# Variants of a minibinder against a phosphatase-like domain

The binder covers a patch where exposed loops meet one face of a helix, a surface that mixes charged and polar groups with nonpolar side chains. The patch belongs to the beta-lactamase hydrolase-like protein phosphatase-like domain-containing protein from Pseudomonadota. Every structure and binding outcome here is computed rather than measured.

Target sequence: MSIRQLSNEVAVCGQISPDDLEAIAELGFKTIVNNRPDHEVGAQLAHAVIEAKAKSLGLAIHYLPMEVGQPPSEILLEDFKRILDAAEKPVLAYCRSGNRSGQIYMGACALK

Starting binder, 88 residues: NNLSESNRKVAADVELETEDTDNSATVWRIGDRYIVKLFTYNGKTVVWKLVTIGADLTLEEAKRVLEEIARASEKAGFEVVSFEEYPQ

This is the structural model for those sequences.
Amino acid sequence: MSIRQLSNEVAVCGQISPDDLEAIAELGFKTIVNNRPDHEVGAQLAHAVIEAKAKSLGLAIHYLPMEVGQPPSEILLEDFKRILDAAEKPVLAYCRSGNRSGQIYMGACALK
Amino acid sequence: NNLSESNRKVAADVELETEDTDNSATVWRIGDRYIVKLFTYNGKTVVWKLVTIGADLTLEEAKRVLEEIARASEKAGFEVVSFEEYPQ
Repeated sequence: MSIRQLSNEVAVCGQISPDDLEAIAELGFKTIVNNRPDHEVGAQLAHAVIEAKAKSLGLAIHYLPMEVGQPPSEILLEDFKRILDAAEKPVLAYCRSGNRSGQIYMGACALK
Repeated sequence: NNLSESNRKVAADVELETEDTDNSATVWRIGDRYIVKLFTYNGKTVVWKLVTIGADLTLEEAKRVLEEIARASEKAGFEVVSFEEYPQ
């Protein structure tokens, strides 16, 4: 799991497993944002499975999927900004590689 | 609601990156035929672009287009970050 810091409060990474969440909590992350649609993953990595483990560790978690191969919608960017504004920091956002999560963050920061 | 429809729509993709750019090429299913789209993201300007680069293809033809894009992109200095195929 390779974590890339985008700001003091937001980092991104690729796909995580339930087993990664203890280390994520130990690194001090408080909020997870899952940007990867469930149809891209097997059952063991479905949002509900990740969510259950995250909640057992006291981590907040949100499902905000972005489809591969198309720009994020304005609504998705606004939703991410709303989540980020209210979230306990620091936040870890993830998708398959971290690239979509990074694009969403940068797009949300560029909103007027 | 649209997750099962989205799953049926995308048959394959490749993610490509260089220092300031995230690109992807995606095979989309339209009925029994396929199209290939090229998506580019410029991280310095925060600009996305989407272009259709192949249309009315069989799945086999669309996958070949995707492979050709990946190969050409590597020669141009992009790194292939992922290559995924999805059940249809």

The binder lays a five-stranded sheet across this surface. Its D13, E15, S82, E84 and Y86 gather around target R96, while its F39 and W48 meet the target loop running from V68 to P72. Binder E17, D22, Y41 and V46 follow the target helix that carries N99, Q103 and M106. Each mutant is made from, and compared with, the best design so far, which I call the working design.

1. The E84Q mutant is predicted to be a weaker binder than the starting design. E84, on strand 5, lies against target R96, and with glutamine there the complex has no reliable pose. The two side chains are nearly the same size, so the likely cost is the loss of negative charge beside the arginine.

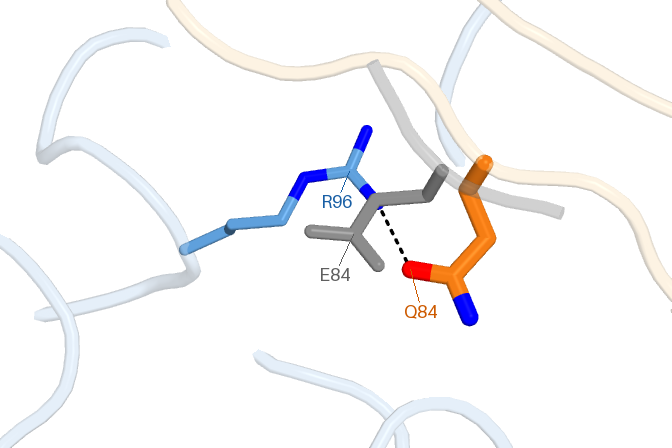
E84Q beside target R96, with the old side chain in gray, the new one in orange and the target in blue. The close-ups each come from a single predicted structure, whose polar contacts are dashed; the description keeps to bonds found in a majority of the models.

2. The V46L replacement hurts predicted binding. V46, on strand 4, rests on target M106, whereas the leucine mutant cannot be placed with confidence. Leucine is still nonpolar, but it is longer and lacks the beta branching that suits a strand, and either difference could matter.

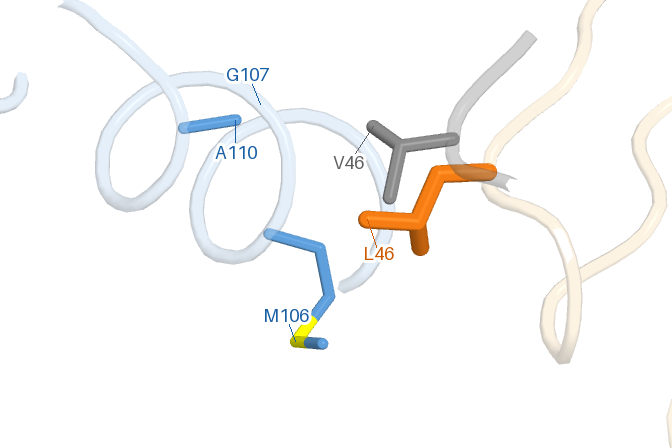
V46L with target M106, G107 and A110.

3. All told, Y41F/S82A binds the target more weakly in the model. Y41, on strand 3, leans on target Q103, and S82, on strand 5, hydrogen-bonds to target R96. Each replacement removes a hydroxyl, and the docking becomes uncertain. The serine's bond is a plausible loss, though the two effects cannot be separated.

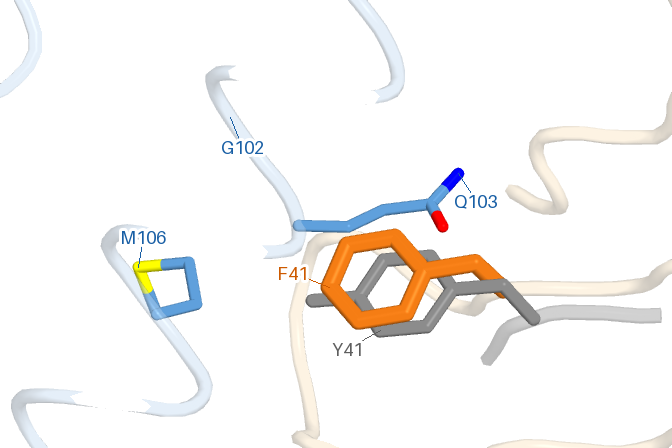
Y41F laid onto the earlier pose, with target G102, Q103 and M106.

4. Y41W/W48F is expected to make the binder less sticky toward the target. W48, on strand 4, covers target P71 and P72 and hydrogen-bonds to target Q103, which binder Y41 also touches. No convincing complex emerges. Phenylalanine cannot make that bond, and a larger ring at 41 may crowd the site.

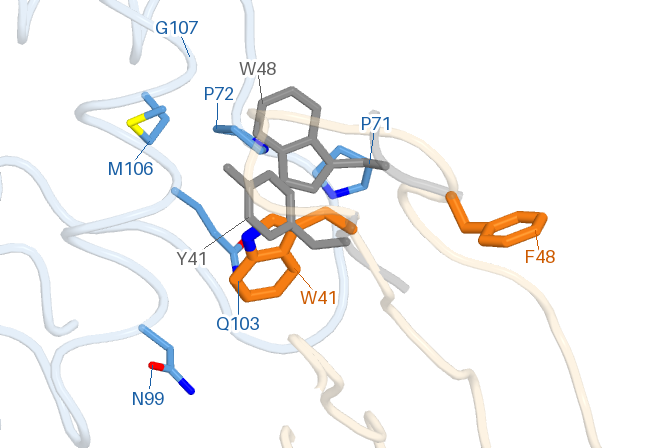
Y41W/W48F overlaid on the earlier pose, with target P71, P72, N99, Q103, M106 and G107.

5. With W28A/L50R, predicted binding weakens. W28, on strand 2, only grazes target V68, G69 and Q70, and L50, on strand 4, just reaches G69. Such light contacts hardly explain why the mutant has no dependable pose. Removing a large ring and adding a charge may disturb the binder's own packing.

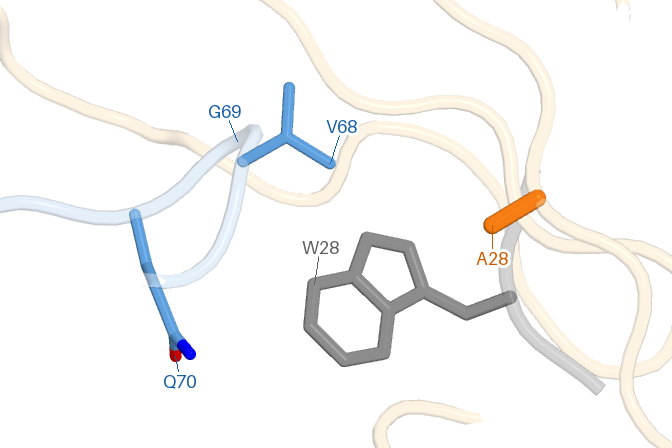
W28A on the earlier pose, with target V68, G69 and Q70.

6. The G43K mutant is computed to be a stronger binder than the working design. This loop glycine has no persistent target contact, and the lysine merely brushes target M106. Elsewhere, binder R8 takes over from N7 against target H39 and binder T26 meets target V68, while binder D22 loses its bond to target Q103 and binder W48 leaves target P72. The gain may come from this resettling more than from the lysine's own contact. G43K is carried forward.

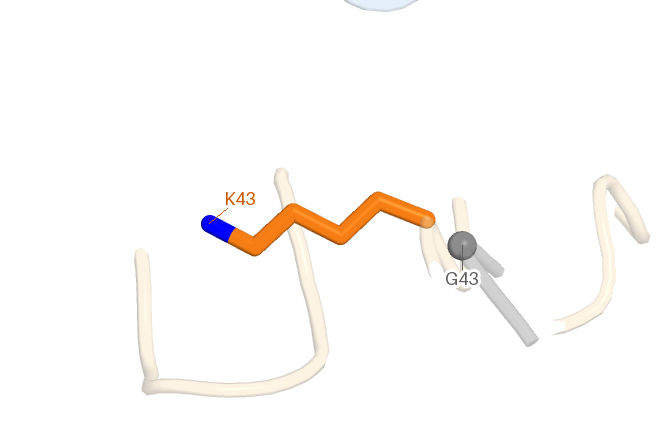
G43K, with no target residue near enough to draw.

7. The S82W/E84L pair badly hurts modelled binding. Both original side chains touch target R96, the serine offering a hydrogen bond and the glutamate an opposite charge. The mutant finds no trustworthy pose, probably because bulky, greasy groups are poor substitutes for these polar partners.

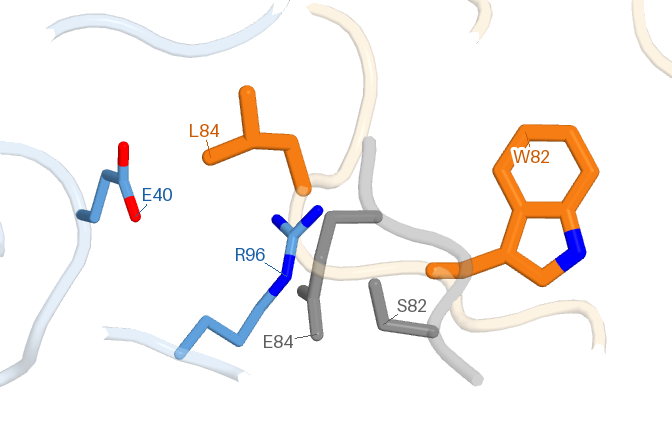
S82W/E84L superposed on the earlier pose, with target E40 and R96.

8. Overall, D13Q/E17Y is predicted to bind more weakly. On strand 1, D13 forms a salt bridge with target R96 and touches target V68, while E17 hydrogen-bonds to target N99. The mutant's placement is unresolved. Glutamine cannot keep the salt bridge and tyrosine may fit poorly beside N99, so either could be responsible.

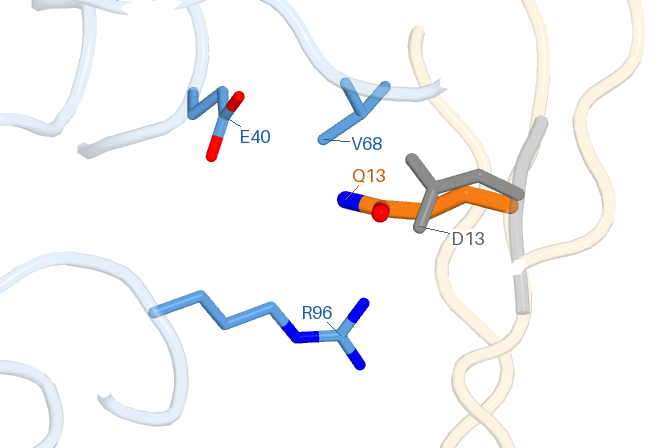
D13Q with target E40, V68 and R96.

9. S24D renders the binder far less sticky in the prediction. S24, on strand 2, sits in glancing contact with target V68 and G69, and the aspartate mutant has no well-defined pose. In this version of the interface, a carboxylate may be unable to reach partners that repay the cost of shedding its water.

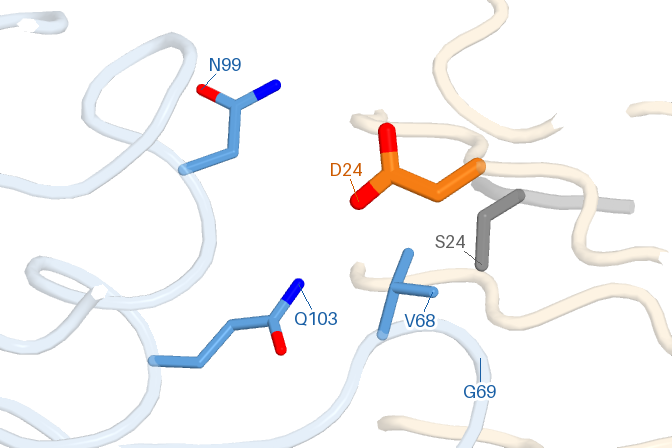
S24D laid onto the earlier pose, with target V68, G69, N99 and Q103.

10. With E15D, computed binding weakens sharply. E15, on strand 1, lies along target R96, forms a salt bridge with it and hydrogen-bonds to target S97. Aspartate keeps the charge, yet the binder no longer docks reliably. The side chain is one methylene shorter, which suggests that reach matters here.

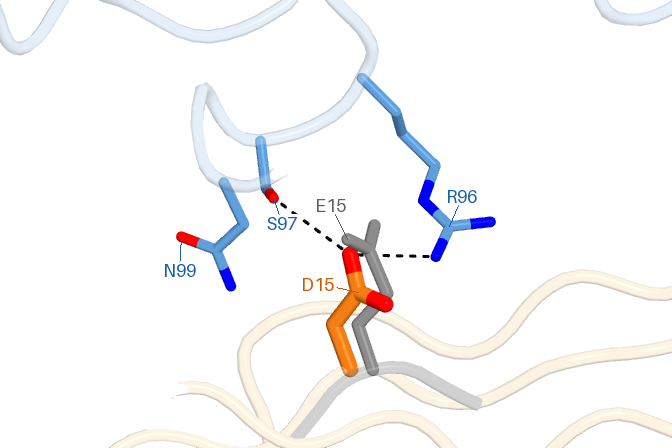
E15D with target R96, S97 and N99.

11. The Y41P/S82W mutant is predicted to be a much weaker binder than the working design. It gives up the tyrosine against target Q103 and the serine bonded to target R96, and no credible pose remains. Proline may disrupt the backbone hydrogen bonding of strand 3, and tryptophan may crowd the arginine.

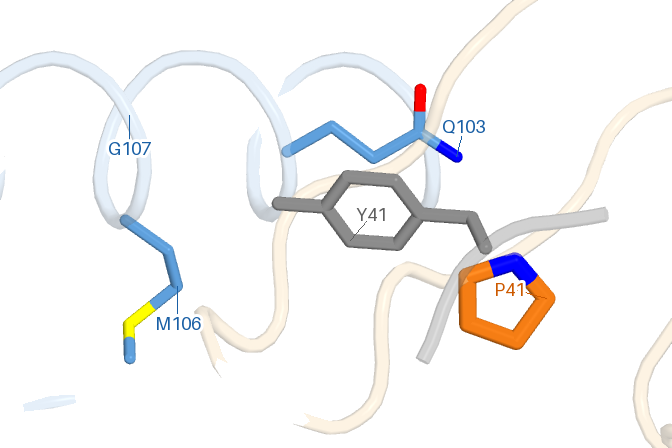
Y41P overlaid on the earlier pose, with target Q103, M106 and G107.

12. The S82Y replacement greatly hurts predicted binding. Serine holds its hydroxyl close to the strand, where it bonds to target R96, while tyrosine carries one at the far end of a ring and leaves the docking uncertain. This single replacement suggests there is little room at 82, consistent with both mutants that put tryptophan there.

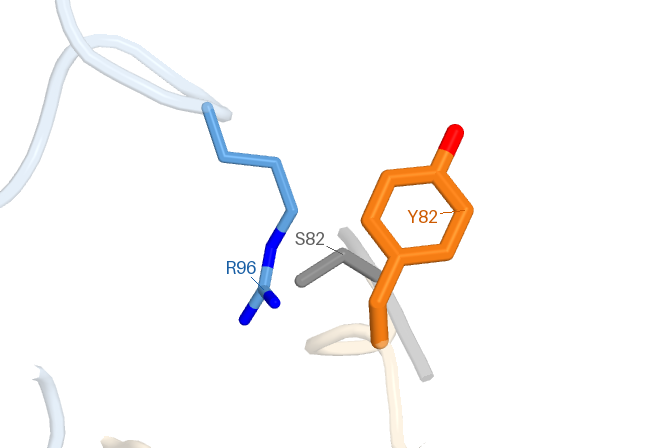
S82Y on the earlier pose, with target R96.

13. Taken together, Y41H/V81A binds far more weakly in the model. Y41 lies against target Q103, and V81, on strand 5, skims target S97 and N99. The mutant cannot be positioned reliably. Histidine offers a smaller, more polar ring and alanine may loosen the strand, but their shares of the loss are unknown.

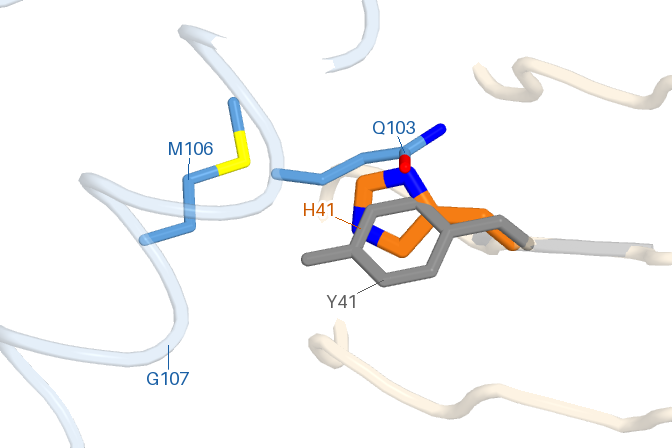
Y41H with target Q103, M106 and G107.

14. E17D/F39Q is expected to leave the binder much less sticky. E17 bonds to target N99, and F39, on strand 3, spreads over target G69, Q70 and P71. The mutant has no settled pose. The shorter acid may fall short of N99, and a flexible amide probably covers the loop less well than a flat ring.

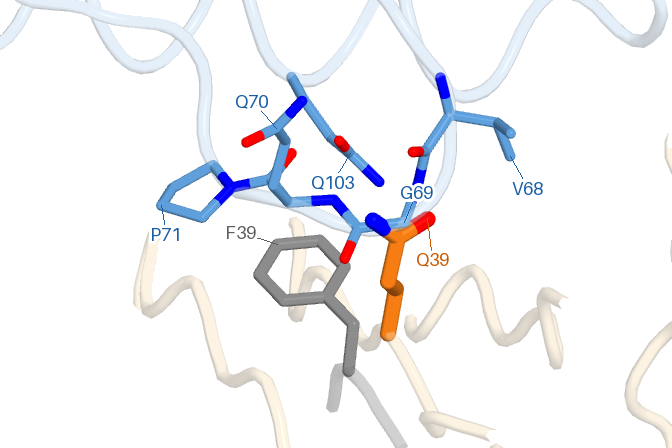
F39Q superposed on the earlier pose, with target V68, G69, Q70, P71 and Q103.

15. With S73L, predicted binding improves greatly. Position 73 is on the binder's second helix, and neither serine nor leucine keeps contact with the target. Even so, binder V10 replaces T26 against target V68, binder D22 regains its bond to target Q103, and binder V46 reaches target A110. The effect looks indirect, perhaps from leucine firming the packing between helix and sheet. S73L joins G43K in the working design.

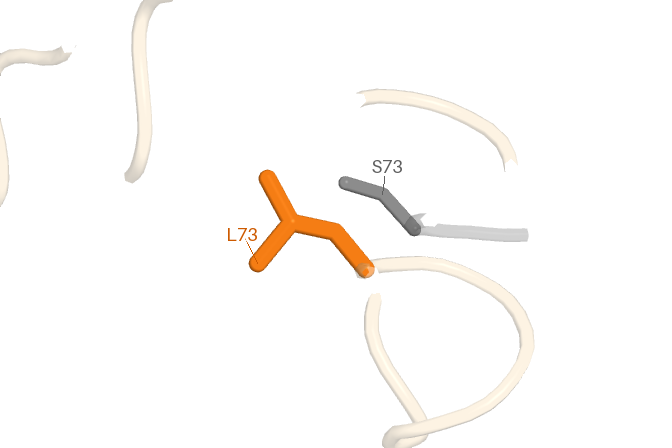
S73L, with no target residue within drawing range.

16. The F39W mutant is modelled as a far weaker binder than the working design. Tryptophan covers the same target residues as phenylalanine, G69, Q70 and P71. Binder T26 and W28 now meet G69 as well, and binder W48 reaches target P72. On the target helix, however, the Q103 backbone loses a hydrogen bond from binder Y41, and A110 loses binder V46. The larger ring seems to favor the loop at the helix's expense.

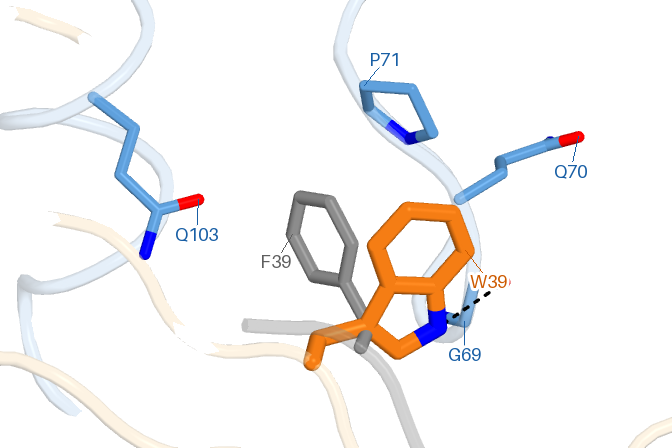
F39W with target G69, Q70, P71 and Q103.

17. The L16Y replacement severely hurts computed binding. L16, on strand 1, only brushes target N99, and tyrosine makes no lasting contact. Its neighbor E15 loses both its packing against target R96 and its bond to target S97, and binder Y41 releases the target Q103 backbone. Binder T26, W28 and W48 gain contacts with target G69, Q70 and P72, respectively. Again, extra loop contact apparently fails to make up for losses elsewhere.

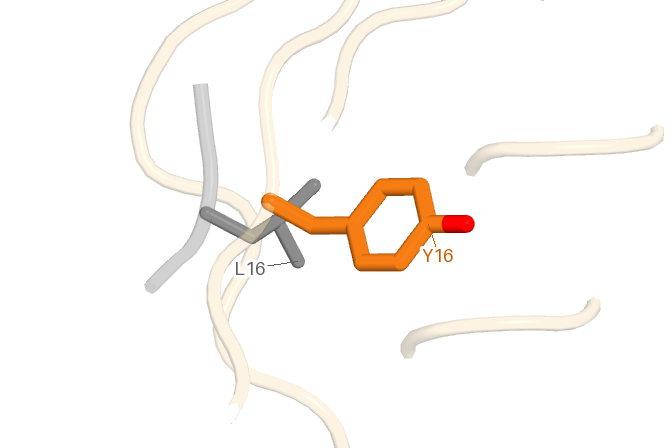
L16Y, with no target residue close enough to show.

18. All told, V10L/S24D is predicted to bind the target more strongly. L10, on strand 1, touches target V68 as valine did. Where serine only grazed the loop, D24 sits against target G69, hydrogen-bonds to its backbone and forms a salt bridge with target R96. Binder E15 gains a bond to target N99 but stops packing against R96, binder E84 loses a salt bridge to target R36, and binder Y86 leaves target E40. S24D alone does badly in mutant 9, so L10, the intervening S73L or both may help seat the aspartate. Neither replacement can take sole credit, and both are carried forward.

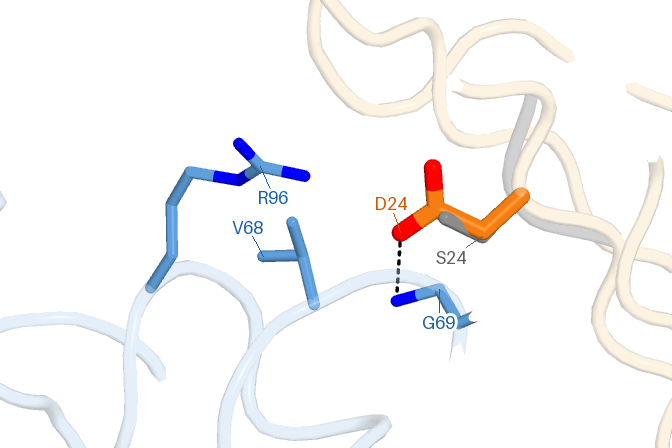
S24D with target V68, G69 and R96.

19. D22P makes the binder far less sticky in the model. D22, on strand 2, rests against target N99 and hydrogen-bonds to target Q103, and the proline mutant yields no reliable complex. Proline cannot supply that side-chain bond and probably distorts the strand as well.

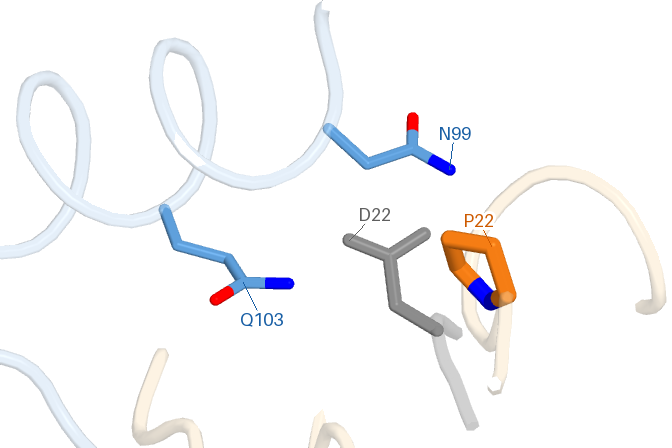
D22P laid onto the earlier pose, with target N99 and Q103.

The best design overall is V10L/S24D/G43K/S73L. It is predicted to bind far better than the start, and its interface is modelled with confidence.

Final sequence: NNLSESNRKLAADVELETEDTDNDATVWRIGDRYIVKLFTYNKKTVVWKLVTIGADLTLEEAKRVLEEIARALEKAGFEVVSFEEYPQ

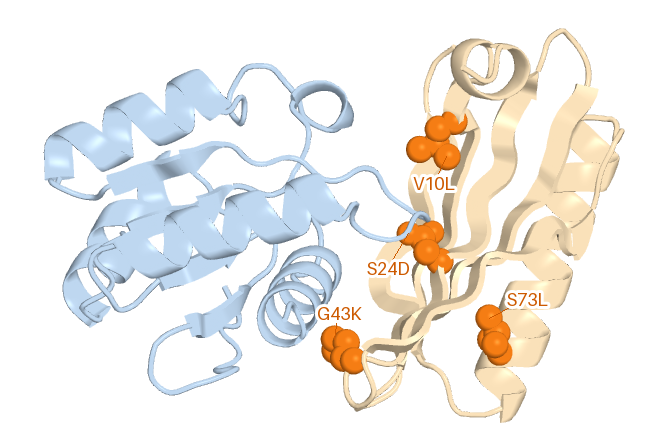
The whole final complex, with the target in pale blue, the binder in pale orange and the side chains of V10L/S24D/G43K/S73L as orange spheres.

The predictions favor a binder that surrounds target R96 with acids and hydroxyls. In the final design, binder D13, E15 and D24 supply salt bridges, and S82 and Y86 add hydrogen bonds. Position 15 does better with the reach of glutamate, which also bonds to target S97 and N99. Position 82 favors a small polar side chain, and 84 an acid over its amide. Aspartate at 24 depends on context, faring well only in the design that also has L10 and L73.

On the target loop, the models favor nonpolar cover, with binder L10 on V68, F39 across G69 to P71 and W48 on P71. Along the target helix, they favor hydrogen bonds from binder E17 to N99, D22 to Q103 and Y41 to the Q103 backbone, with a compact V46 against M106 and A110. Binder L73 helps from outside the interface. Binder K43 is preferred to glycine at the rim, where it ends up against target G102 despite the like charge of target R4 nearby.

The predictions argue against shortening or neutralizing the interface acids, adding bulk at binder positions 16, 39, 46 or 82, and putting proline in the contacting strands. They also disfavor gaining contact with the target loop at the cost of the hold on the target helix.